Designing a minibinder for dynein light chain

The target is dynein light chain from Pentapetalae.

Target sequence: MLCRREKKLPSLTEVDDEGEDQDTGNKLKPNDMAIRSTMRLISGNMPCSMQDHALCFTNSLLRDTTNCSPSPSLLARSLKKEFDSLYGRLWHCIVGRSFGSFVTHSPGGFIYFSVDSHNLSFLLFKTEVQLIAT

Starting binder sequence: GEIPYPSVKYFEDGVEIEIRPSLIREGNRLFLRLRIIHRLGNLEQEHEADLQPKSPSDIEDIYIFHN

Here is the predicted structure of the unmutated complex.
Amino acid sequence: MLCRREKKLPSLTEVDDEGEDQDTGNKLKPNDMAIRSTMRLISGNMPCSMQDHALCFTNSLLRDTTNCSPSPSLLARSLKKEFDSLYGRLWHCIVGRSFGSFVTHSPGGFIYFSVDSHNLSFLLFKTEVQLIAT
Amino acid sequence: GEIPYPSVKYFEDGVEIEIRPSLIREGNRLFLRLRIIHRLGNLEQEHEADLQPKSPSDIEDIYIFHN
């Protein structure tokens, strides 16, 4: 939990959620620790559970690369679809290799993070479609 | 100045989404500005996000939108 439910994951041993026998669920598998340890939250403005899910879901997308690594466009589409499904529309996701920083944010929440092992940066943010009653 | 990049348009749930990226140079700052426009009927709403790439060539790797 990046919002400090036990984050600092990679460096500080984690008091994970506890759940099960660790044979499934959202818990990181052994090789997931390598990817997860290179994830860095650069900035964010959304509930802690959403931030954690963004990182965990991205980790799972990247660890399932036994065939080939997902393209940045596939990663972006997968993250957007997952977040639209769980948290409502409209999410936008940008994946790129050499972001420097993110200077503004959407009022609907955002997370900006990197996965240094893959030299990828992720910006995931929501825009609100407001039906403006004129 | 400002150098516009090709925009992306798509529909989601009847809402037209347009993303207009532009490369902005202000002094020594170089960054990508994304203007995101929602259109529903005659209503229009705009949002903005700025991304600072490490170099101009990295912008091609950053601009990935799919509907």

All structures and binding effects described here are computed, not measured.

Q: What does I17V/P53I do, in the binder's third strand and the loop after its fifth?

A: Predicted affinity rises sharply. The smaller V17 only grazes target L90, where isoleucine rested, and I53 finds no steady partner. Elsewhere, binder I36, Q45 and A49 gain contact with target H92, L131 and F125, respectively. The binder may settle better as a whole, though neither change can be credited alone. This variant becomes the parent sequence.

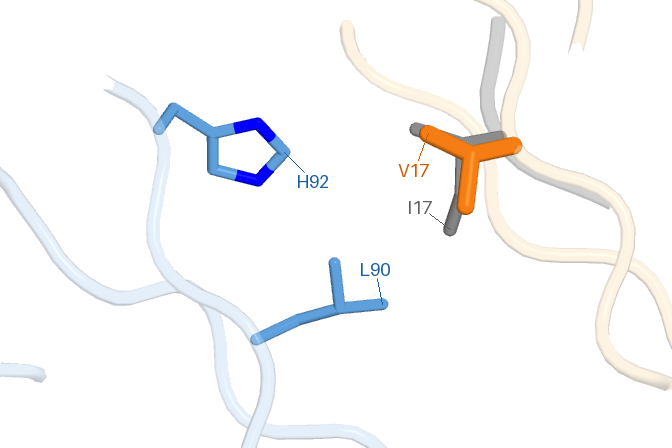
I17V near target L90 and H92, with the old side chain gray, the new one orange and target residues blue. Only one of the repeated predictions is pictured each time, with dashes for its possible hydrogen bonds; the text follows the consensus of the predictions, so the two can differ.

Q: How does H38A/L43R/I64V fare, across strands four to six?

A: Predicted affinity falls steeply. Alanine loses H38's hydrogen bond to target T127 and its contact with target L90. R43 gives up target L131, and V64 no longer holds target I94. Losing a polar anchor and hydrophobic contacts together probably explains the drop. The parent sequence stays.

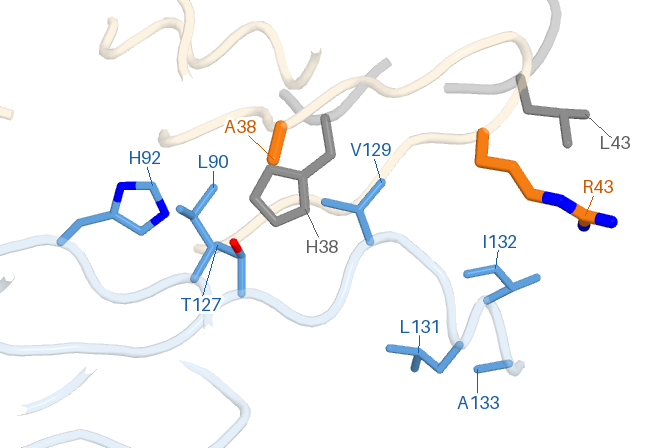
H38A and L43R with target residues including L90, T127 and L131.

Q: What about Q45R/E48I/Q52P, all in strand five?

A: The variant is predicted to be tolerated, with no clear gain, and is not kept. R45 still meets target L131 but loses glutamine's hydrogen bonds to the target backbone at E128 and Q130. I48 loses a backbone bond to target H105. Proline, which has no amide hydrogen, keeps the backbone bond to target G100 but drops those to S101. Its new contact with target F102 may partly compensate.

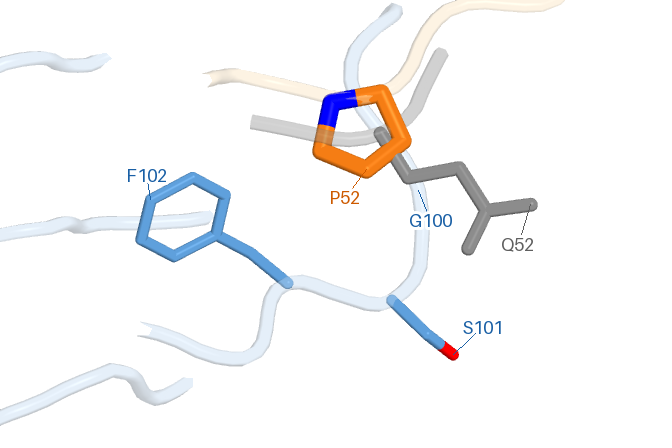
Q52P beside target G100, S101 and F102.

Q: What follows from E12W/Q45I/K54M, in strand two, strand five and the next loop?

A: The modelled interaction gets weaker. Tryptophan lies against target K80, D84 and L90 but cannot form E12's salt bridges with target K80 and R89. I45 loses the bonds to the target backbone, and position 54 has no steady partner either way. Nonpolar bulk seems a poor substitute for these polar links, and the changes are dropped.

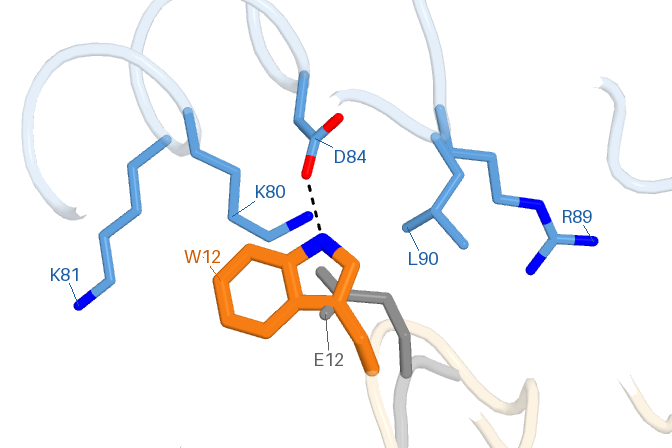
E12W among target K80, D84, R89 and L90.

Q: What happens with Q45R/Q52P when binder E48 is left alone?

A: Predicted affinity decreases greatly, so the parent sequence stands. R45 only skims target E128 and Q130, P52 loses the bonds to target S101, and binder D50 loses its backbone pairing with target V103. E48I evidently offset the damage earlier, although the contacts do not show how.

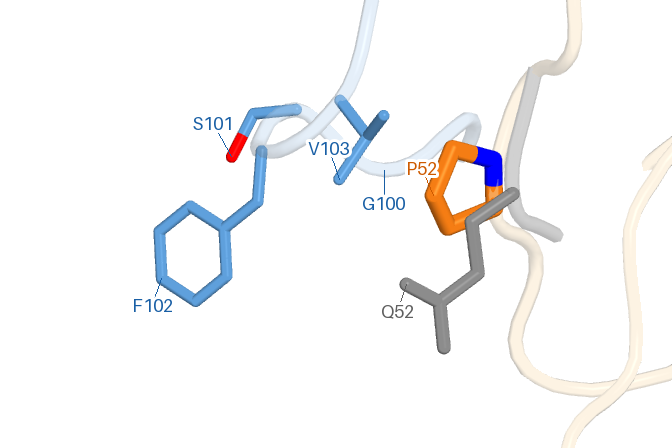
Q52P alongside target G100 to V103.

Q: What is the effect of K54R/F65L, in the loops on either side of the binder's helix and sixth strand?

A: Predicted affinity is about level, and neither change is kept. R54 just brushes target S98. Leucine retains target K80 but loses phenylalanine's contacts with A76 and R77 on the same target helix, plus a backbone bond to target C93. The aromatic ring appears dispensable here.

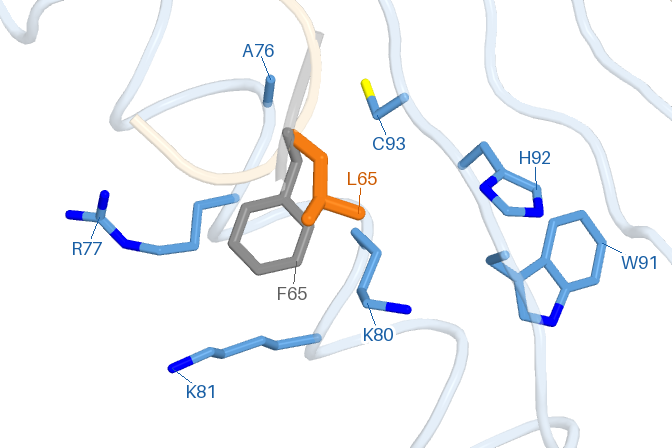
F65L near target A76, R77, K80 and C93.

Q: How does strand five respond to E48H/L51V?

A: Predicted affinity falls. H48 leans on target H105 but loses the backbone bond to it. The shorter V51 keeps target F99 without reaching I94, and binder Q52 loses its bonds to target S101. Poorer hydrophobic filling and looser strand pairing may both contribute. The variant is set aside.

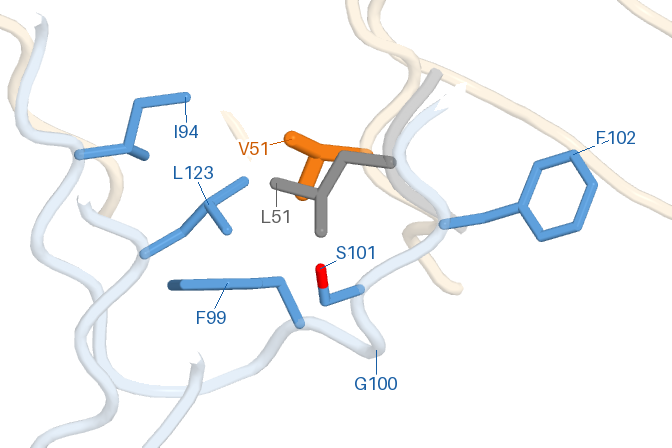
L51V with target residues including I94, F99 and F102.

Q: What comes of N28D/H38D, in a binder loop and strand four?

A: The pair is predicted to be severely damaging and is discarded. The binder can no longer be placed reliably, so new contacts are unknown. N28 had no steady partner, whereas H38 sat against target L90 and bonded to T127. A negative charge in that partly nonpolar spot is a plausible cause.

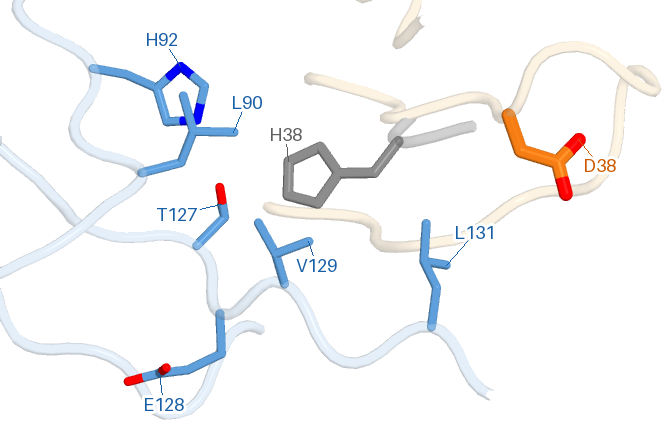
H38D laid onto the earlier pose, near target L90, T127 and E128.

Q: And D61L/Y63G, in the binder's helix and sixth strand?

A: The modelled interaction holds roughly steady, and the parent sequence is retained. L61 rests on target R97, which aspartate only grazed. Glycine loses tyrosine's contact with target P72 but preserves the backbone bond to target V95. The backbone may matter more than the ring here, or gains and losses may cancel.

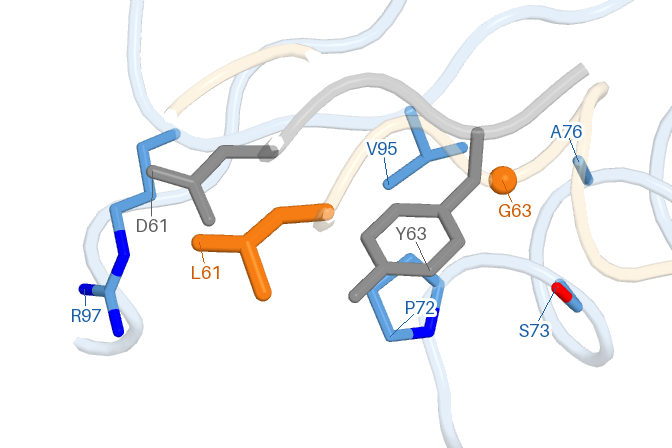
Y63G and D61L near target P72, V95 and R97.

Q: Where does Y10L/Q45M/K54Q lead, in strand two, strand five and the next loop?

A: Predicted affinity drops a long way. Positions 10 and 54 have little or no target contact before or after. M45 touches target V129 but cannot replace glutamine's bonds to the target backbone, while binder H38 and A49 lose target L90 and F125. Loosening in this region is a likely cause, and nothing is carried forward.

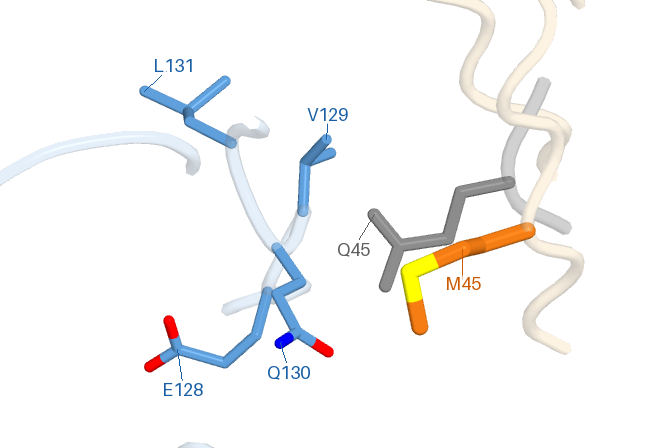
Q45M beside target E128 to L131.

Q: What does H38A/Q45K/Y63F do to strands four to six?

A: The modelled interaction gets much weaker, leaving the parent sequence in place. F63 preserves tyrosine's contacts with target P72 and V95. A38 loses the bond to target T127, however, and K45 scarcely reaches target E128, so the damage probably comes from those two positions.

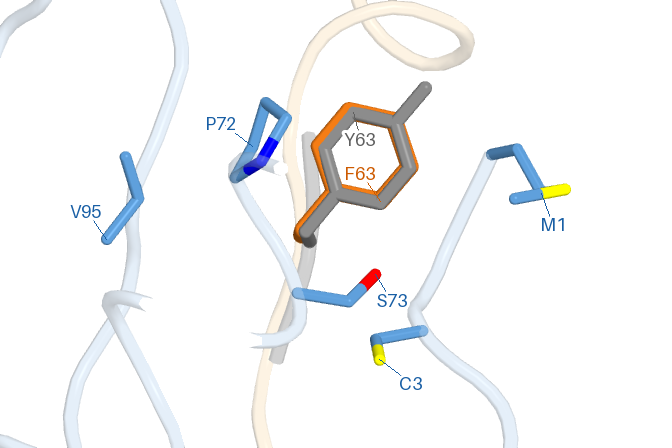
Y63F near target P72, S73 and V95.

Q: How about L34R/L51T, in strands four and five?

A: Predicted affinity decreases drastically, and no dependable bound arrangement emerges. Both leucines covered target I94, and L51 also met target F99. Charged and polar replacements presumably suit this oily patch badly, and they may disturb the binder's fold too. Both are rejected.

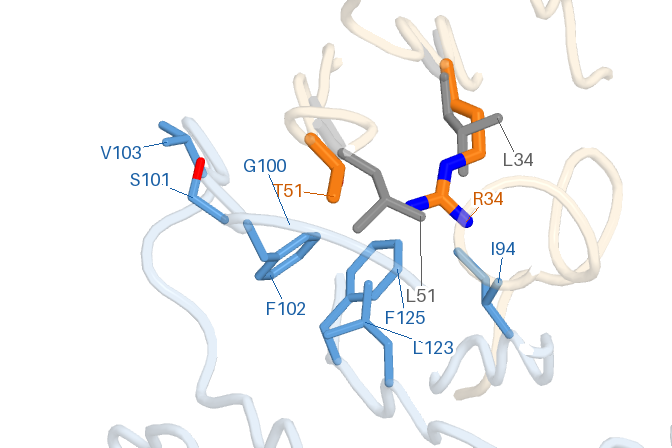
L51T and L34R laid onto the earlier pose, near target I94, F102 and F125.

Q: What results from H38N/Q45R/Q52P, in strands four and five?

A: The combination is predicted to be highly advantageous and becomes the parent sequence. N38 keeps the hydrogen bond to target T127, adds one to the backbone of target E128, and touches V129 instead of L90. R45 lies along target E128 and V129, and P52 nestles against target G100, S101 and F102. Because Q45R/Q52P alone was damaging, H38N makes the difference in this background, perhaps because its compact, neutral amide can bond to both side chain and backbone.

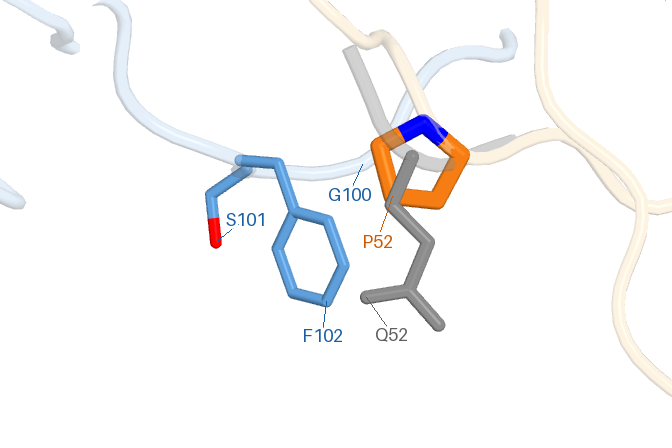
Q52P next to target G100, S101 and F102.

Q: What does R45Y/E48M bring to strand five?

A: Predicted affinity falls heavily, with the binder's placement left uncertain. R45 lay against target E128 and V129, while E48 only skirted target T104. A rigid ring may fit poorly where a flexible, positive side chain met an acidic residue, but E48M could share the blame. Neither is adopted.

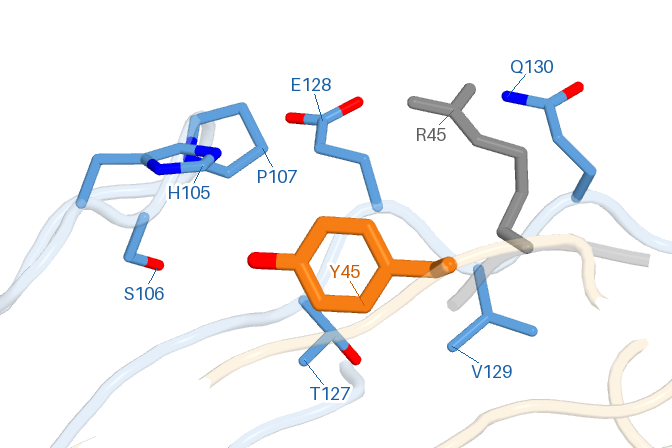
R45Y with target residues including T127, E128 and V129.

Q: How does I19T/L34I fare, in strands three and four?

A: It is predicted to be tolerated, with little net effect, and is not kept. T19 grazes target H92 as isoleucine did, and I34 takes over leucine's contact with target I94. Unlike arginine, isoleucine preserves the hydrophobic character this spot seems to prefer.

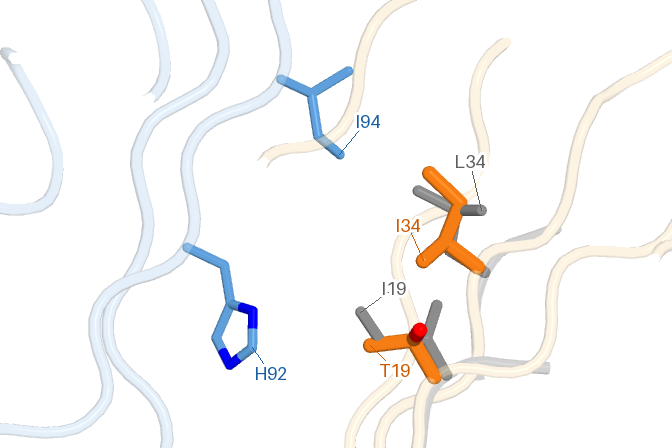
L34I and I19T near target H92 and I94.

Q: What happens with E12D/N38A, in strands two and four?

A: The modelled interaction becomes far weaker, with no trustworthy binding position, so the parent sequence remains. Alanine cannot make N38's bonds to target T127 and E128. Aspartate keeps E12's charge but may be too short for the salt bridge to target K80 and the bond to the backbone of target L90.

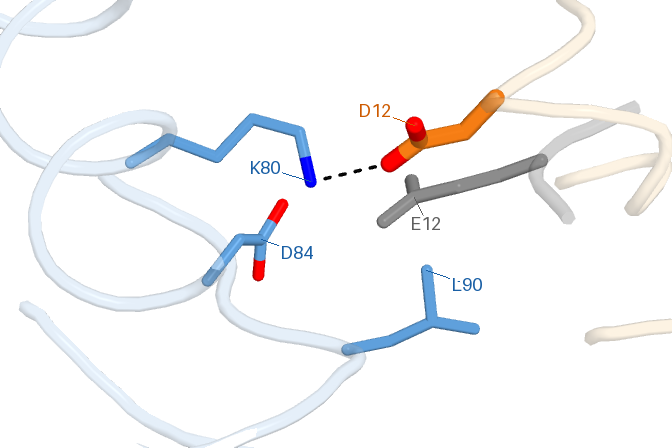
E12D near target K80, D84 and L90.

Q: What about Y10K/E12D/L43R, in strands two and five?

A: Predicted affinity declines steeply, and the variant is dropped. D12 has none of glutamate's steady contacts, and binder D13 and V15 lose target R89 and L90. K10 loses a faint contact with target H92, while R43 gains target L131. This supports a need for reach at position 12, without isolating it.

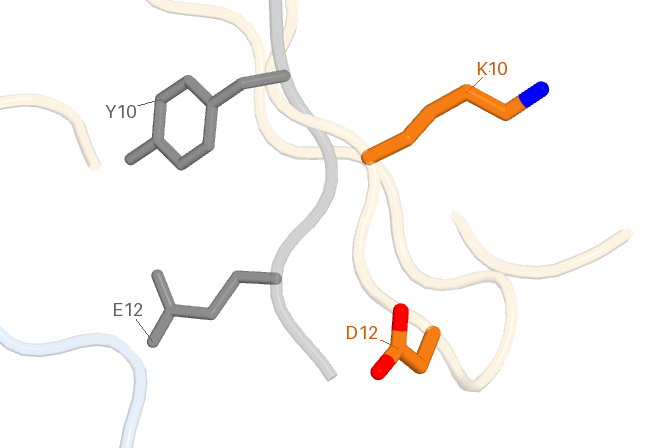
E12D and Y10K, with the old binder laid onto the new pose and no target residue close enough to draw.

The best design overall carries I17V/H38N/Q45R/Q52P/P53I. It has a confidently modelled interface and much higher predicted affinity than the start.

Final binder sequence: GEIPYPSVKYFEDGVEVEIRPSLIREGNRLFLRLRIINRLGNLEREHEADLPIKSPSDIEDIYIFHN

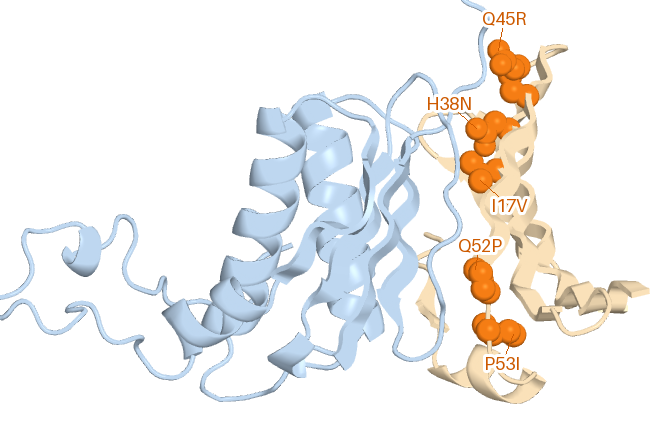
The final complex, with the target pale blue, the binder pale orange and side chains that differ from the start as orange spheres.

The predictions favor hydrophobic side chains at binder positions 34, 36, 49, 51, 62 and 64, covering target I94, F99 and F125, with backbone pairing to target V95, R97 and G100. They favor glutamate at binder position 12, reaching target K80 and L90, and a neutral hydrogen-bonding side chain at 38, best of all asparagine, facing target T127 and E128. Binder R45 and P52 are favored alongside N38, but not as a pair on their own. Binder positions 19, 61, 63 and 65 appear more forgiving.

Although these changes were tried only in combination, the predictions argue against alanine or aspartate at binder position 38, aspartate or tryptophan at 12, nonpolar or aromatic side chains at 45, and charged or polar replacements for L34 and L51.